Sequence variants of a minibinder against Drosophila Trmt10A

The target was the SAM-dependent MTase TRM10-type domain of the tRNA (guanine(9)-N(1))-methyltransferase Trmt10A from Drosophila melanogaster.

Target sequence: KKRQLADGGKSGLSVAIDLDYDDLMQERDIVKCVKQCLRIYTINRRSPQPGNLHFTGIRRNGHIHESFKKNEGWENWHVQYYFDRGHTDIFEHSQLVYLTCESDRVLDKLQPGCTYVIGGLVDHNHFKGLCHSRATSAGLTTARLPLSEHVDMKTRAVLSTYHVFELLTKVAAGQDWTTAILETIPMRKGAK

Starting binder sequence: GPKMTLDDFWAKYDAAMEELDARFEKANGTGVSFIFDEEIQEEYDDAMREIYNRLMAERAASQ

Predicted structure:
Amino acid sequence: KKRQLADGGKSGLSVAIDLDYDDLMQERDIVKCVKQCLRIYTINRRSPQPGNLHFTGIRRNGHIHESFKKNEGWENWHVQYYFDRGHTDIFEHSQLVYLTCESDRVLDKLQPGCTYVIGGLVDHNHFKGLCHSRATSAGLTTARLPLSEHVDMKTRAVLSTYHVFELLTKVAAGQDWTTAILETIPMRKGAK
Amino acid sequence: GPKMTLDDFWAKYDAAMEELDARFEKANGTGVSFIFDEEIQEEYDDAMREIYNRLMAERAASQ
């Protein structure tokens, strides 16, 4: 599916995947990180209203950059790539909302002109709270998804980057949070 | 024969991903948008990348 004109005022959704974690991941995790980026791109292109997708903080000739090169044609993805430039180098601080489950602020409505940042760190829980800590240290607004506010979550779920992205695309397309969450996070076997 | 355009590639990719989604839904008993098991997530993502790379190779061969 061809990417729609992102600047046409349609969805208005703007998302940055924070890939500035090259030096904190082993090779296997780098590969997994980039596979998750492919999944995010796949979700976006299949969305009825694709968002503006930014891959930020890519270290030029770093491990993530080299891993992208293993996906032939990656340069032609309808994504804005930023090498050696993080989200704070690209967007004004007031435009940024860093999404992290550690935030006390609950995301309610997507705001026009905001860019939502999702941490691209694959770390098997080695660096708990690092994305939140970096965001707050940089003076950024953080927020968490309103999961338990809308659906009964039986266990604390740690969503992958593409789950967060998919929820954002559904809500940006006009779905209410409850519907988006139920479609993206179905009941587990044995959930009540 | 005709060259596979980028639009043709993405149409084939989307069709293959629909088949992949159906396979994992059947095996997991739930939709593929939410996969709790890290091993199942990895298997899905590996299959997705395999589809992507295979179709890109097919497109390259058609040029």

All structures were computed, and every binding outcome was inferred from them rather than measured.

The M17Y/Y52L mutant was predicted to impair binding severely relative to the starting design, which remained the current lead. Binder M17, in helix 1, had only grazed target R46. Binder Y52, in helix 2, had packed against target L38, N71 and W77 and hydrogen-bonded to W77 and the E72 backbone. A leucine side chain cannot form such bonds, but the mutant could not be placed reliably, and the effects of the two edits could not be separated.

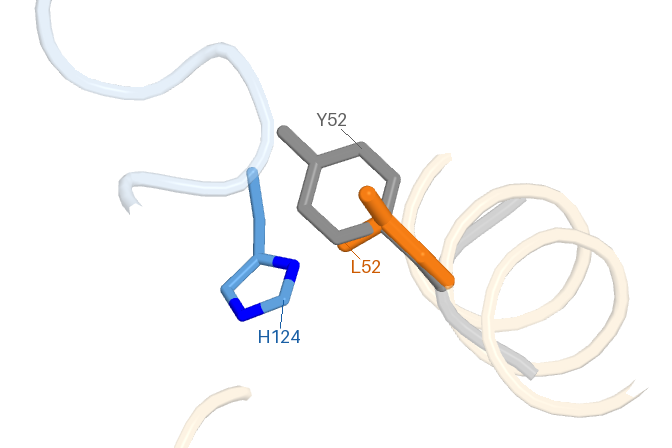
Y52L is shown with the old binder superposed on the new pose, the old side chain in gray, the new one in orange and target H124 in blue. Each close-up shows one of several predicted models, with close polar atoms joined by dashes; some don't hold up in repeat predictions, and the text doesn't count them.

D45F, in helix 2, left predicted binding essentially unchanged. The aspartate had rested against target K35 and formed a salt bridge with R39, whereas the phenylalanine lay across target K32, K35, Q36, R39 and Y162. Broader packing may have offset the lost charge pair. The edit was not kept.

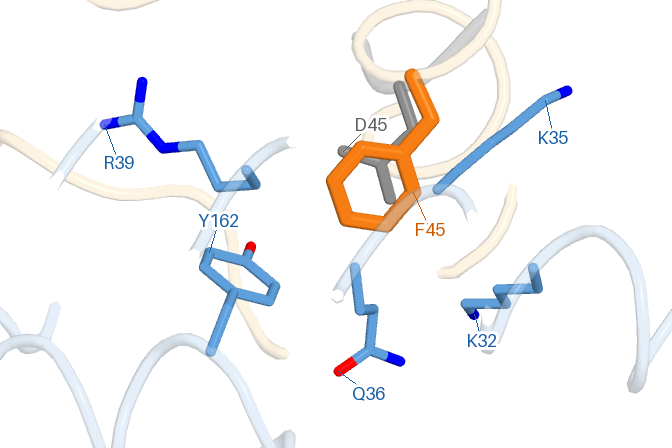
D45F is shown with target K32, K35, Q36, R39 and Y162.

W10Q, in helix 1, was predicted to impair binding greatly and was discarded. The tryptophan had packed against target Y41 and R45. Glutamine hydrogen-bonded to both but packed only against R45, suggesting that polar bonds were a poor substitute for a broad aromatic face here.

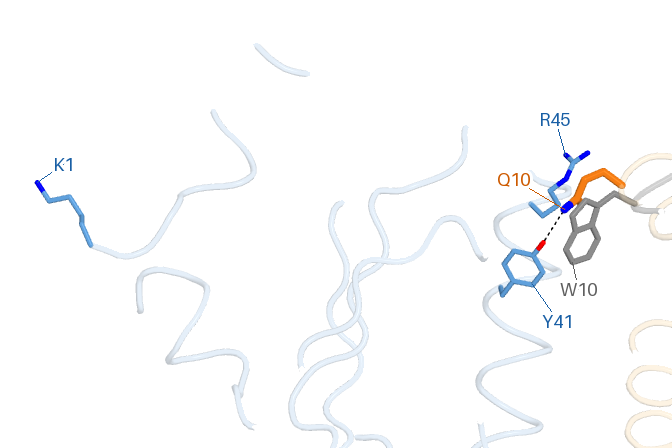
W10Q is shown with target K1, Y41 and R45.

The loop edit F36P was predicted to improve binding, and this mutant became the current lead. Neither side chain engaged the target much: phenylalanine brushed target P186, and proline brushed target A157. Elsewhere, binder Q41 gained a hydrogen bond to target R39. Proline restricts the backbone and may have favored a useful loop shape, although its direct contacts did not explain the gain.

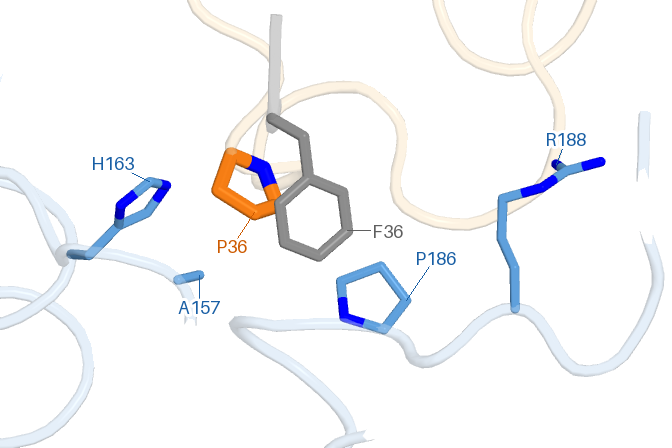
F36P is shown with target A157, H163, P186 and R188.

Together, Y13F and Q41P were predicted to impair binding sharply, and neither was kept. Binder Y13, in helix 1, had packed against and hydrogen-bonded to target T42, whereas phenylalanine, lacking the hydroxyl, merely grazed target L38 and T42. Proline at binder position 41 lost the bond to target R39, made only faint contact with K32 and may have distorted helix 2. The binder shifted, and its D14 and D21 lost their salt bridges to target R45 and R46. Either edit could have been responsible.

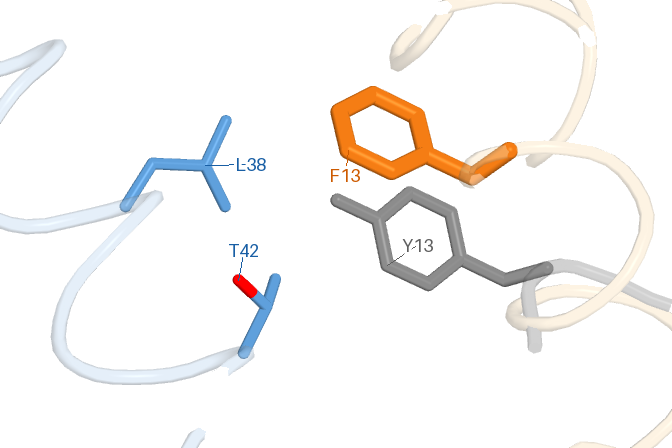
Y13F is shown with target L38 and T42.

A slight improvement in binding was predicted for D45L, which joined F36P in the current lead. Leucine gave up the salt bridge to target R39 but packed against K32 as well as K35. Binder Y44 gained a hydrogen bond to target R39, while binder Q41 switched from that arginine to target S160. Leucine may have suited the aliphatic stems of the lysines, though the neutral result for phenylalanine suggested that added packing alone was insufficient.

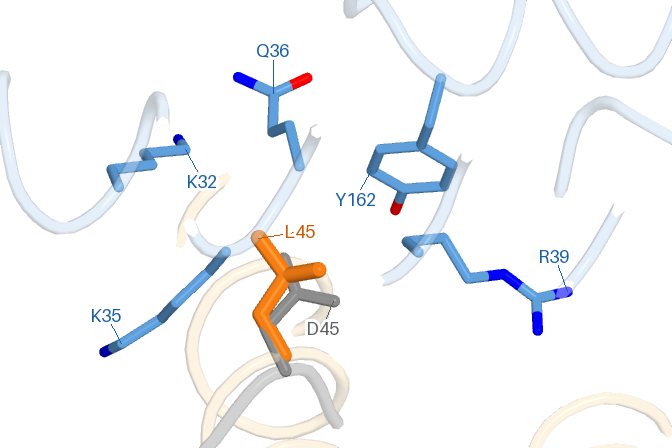
D45L is shown with target K32, K35, Q36, R39 and Y162.

The loop edits G31R and I35L made no appreciable difference to predicted binding and were dropped. Binder position 31 had no stable target contact as glycine or arginine, and leucine at position 35 skimmed target P186 just as isoleucine had.

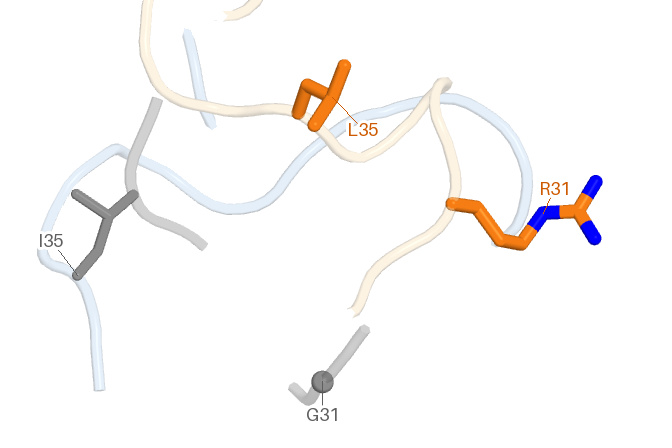
I35L and G31R are shown with the old binder superposed on the new pose and no target residue near enough to draw.

Y52N was predicted to impair binding severely and was not retained. Asparagine preserved the hydrogen bond to the target E72 backbone but lost the bond to target W77 and the packing against L38, N71, E72 and W77, and the binder moved. This single edit suggested that the site needed the ring and reach of tyrosine, consistent with the earlier mutant containing Y52L.

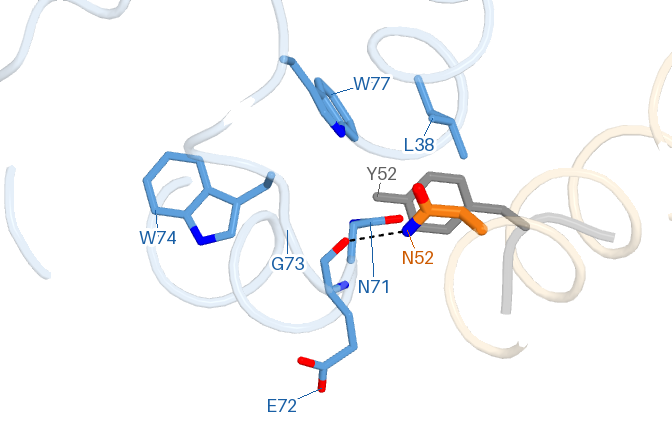
Y52N is shown with target L38, N71, E72, G73, W74 and W77.

With G29T, predicted binding stayed about level, and the current lead stood. The loop glycine had no persistent contact, and threonine only just reached target R188. In a shifted pose, the backbones of binder G31 and V32 bonded to that arginine, while binder F34 and M56 lost packing against target I185 and E72, respectively. These changes may have cancelled out.

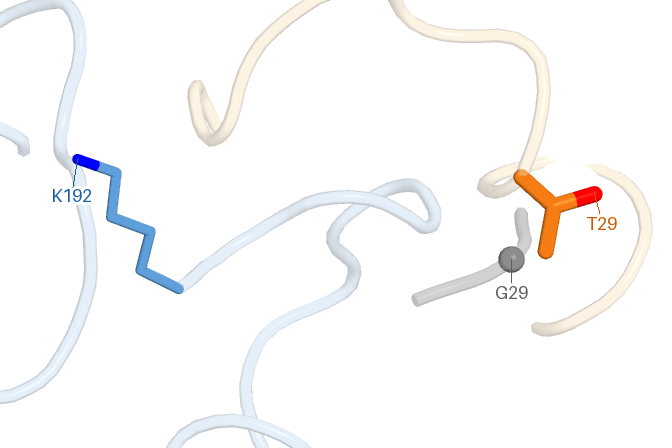
G29T is shown with target K192.

Pairing Q41N with M56W, both in helix 2, also had little effect on predicted binding, and the pair was set aside. The shorter amide at position 41 hydrogen-bonded to target Y162 instead of S160. Tryptophan covered target G73 in addition to E72, which methionine had already contacted. The pose changed, however, and binder Y44 lost its bond to target R39, possibly offsetting any benefit.

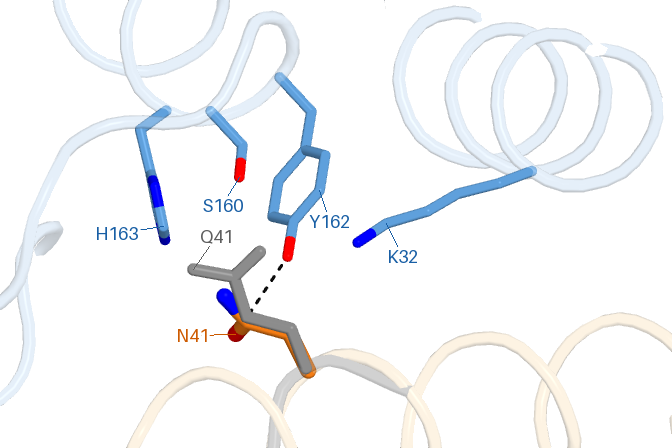
Q41N is shown with target K32, S160, Y162 and H163.

Pairing G31T with M56W was predicted to improve binding, and both edits entered the current lead. Threonine packed against target P186, where glycine had made no lasting contact, and tryptophan again extended over target E72 and G73. Binder S33 also gained packing against target E166 and T184. The contrast with Q41N/M56W could have reflected a benefit from G31T or a cost from Q41N, since none of these edits was tested alone.

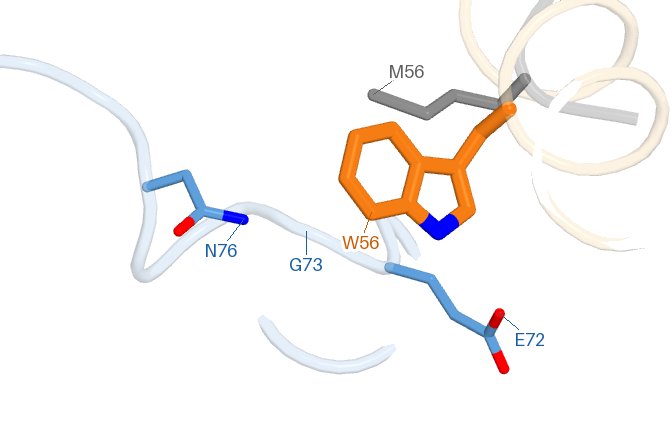
M56W is shown with target E72, G73 and N76.

The helix 1 edits M17L and D21E were predicted to impair binding and were rejected. Methionine had lightly touched target R39, T42 and R46. Leucine packed against R46, and glutamate kept the aspartate's salt bridge to the same residue. These local contacts did not account for the decline, although the binder loop also rearranged, with its V32 and I35 losing backbone bonds to target Y162 and H163 as other bonds formed.

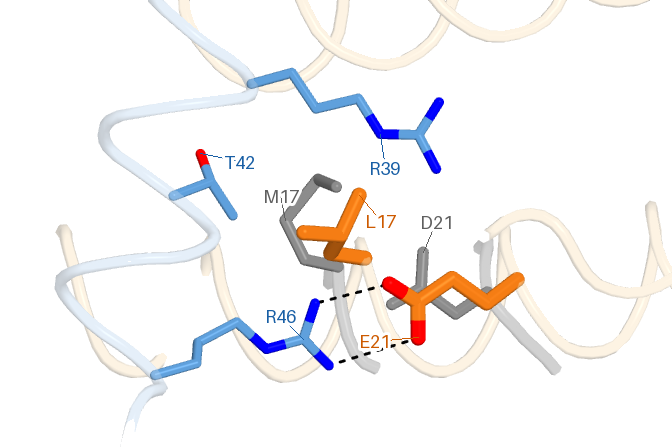
M17L and D21E are shown with target R39, T42 and R46.

For F34A with R49V, binding was predicted to improve, and both were carried forward. The loop phenylalanine had packed against target L159, H163, T184 and I185, whereas alanine lay lightly along target L182 through M187. Binder T31 gained a hydrogen bond to the target E183 backbone. In helix 2, valine kept the arginine's contact with target K35 but not with K70. A smaller side chain may have let the loop resettle, or removing a positive charge beside lysines may have eased repulsion; neither effect was isolated.

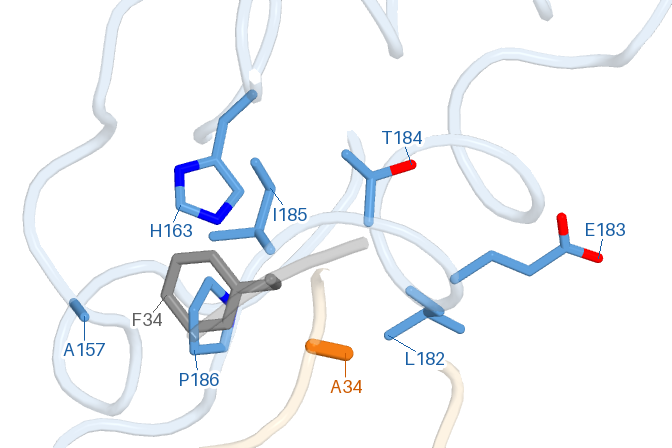
F34A is shown with target A157, H163 and L182 through P186.

L6Y and D21Y, in helix 1, were together neutral for predicted binding and were not adopted. Binder Y6 kept the leucine's packing against target N76, bonded to its backbone, and both packed against and hydrogen-bonded to target R3. Binder Y21 replaced the salt bridge to target R46 with packing, while binder E18 formed a new bridge to that arginine, perhaps compensating.

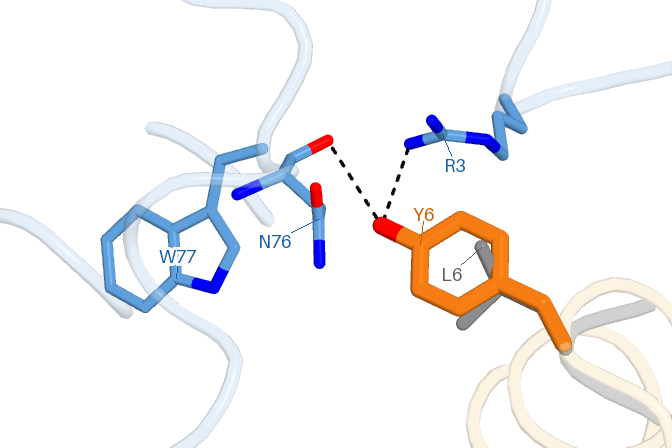
L6Y is shown with target R3, N76 and W77.

The A34M/W56Q mutant was predicted to bind about as well as the current lead and did not replace it. Methionine turned the alanine's light contacts into packing along target L182 through P186, although binder T31 lost its bond to target E183. Glutamine lost the tryptophan's contact with target G73 but stayed against E72 and bonded to its backbone. Either both positions were tolerant or opposing effects balanced.

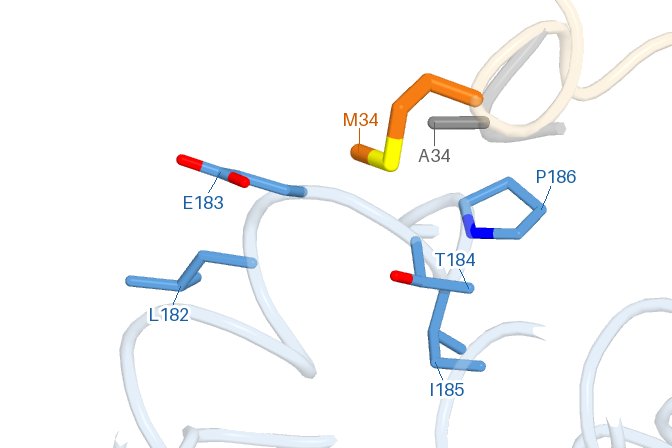
A34M is shown with target L182 through P186.

The best design overall carried G31T, F34A, F36P, D45L, R49V and M56W. Together these edits were predicted to improve binding greatly over the start, with a confidently modelled interface.

Final binder sequence: GPKMTLDDFWAKYDAAMEELDARFEKANGTTVSAIPDEEIQEEYLDAMVEIYNRLWAERAASQ

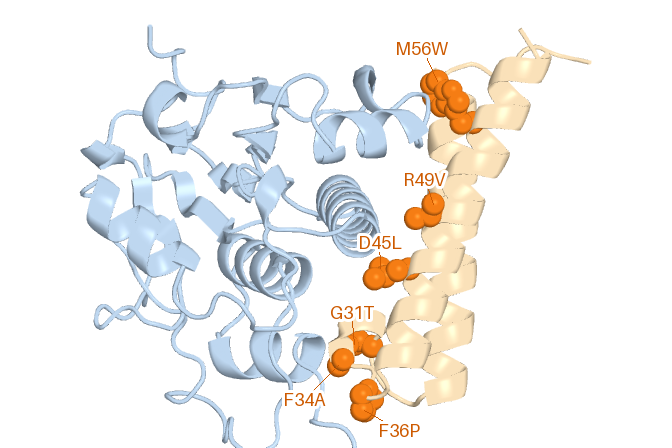
The final complex is shown with the target in pale blue, the binder in pale orange and side chains that differ from the start as orange spheres.

Overall, the predictions favored aromatic anchors on both binder helices: W10 against target Y41, R45 and W77, and Y52 against target L38, N71 and W77, with hydrogen bonds to W77 and the E72 backbone. Around them, binder Y13, Q41 and Y44 bonded to target T42, Y162 and R39, respectively. Acidic binder residues met the basic surface, with D14 and D21 pairing with target R45 and R46, and E42 and D46 with the target K32/K35 patch. The preferred designs placed aliphatic side chains at binder positions 45 and 49, against target K35, and proline at loop position 36. Binder T31, A34, V49 and W56 were favored only as parts of paired edits, and positions 34 and 56 appeared to accept alternatives. The predictions argued most clearly against smaller polar residues at binder positions 10 and 52, and also against Y13F combined with a proline in helix 2 and the seemingly conservative M17L/D21E pair.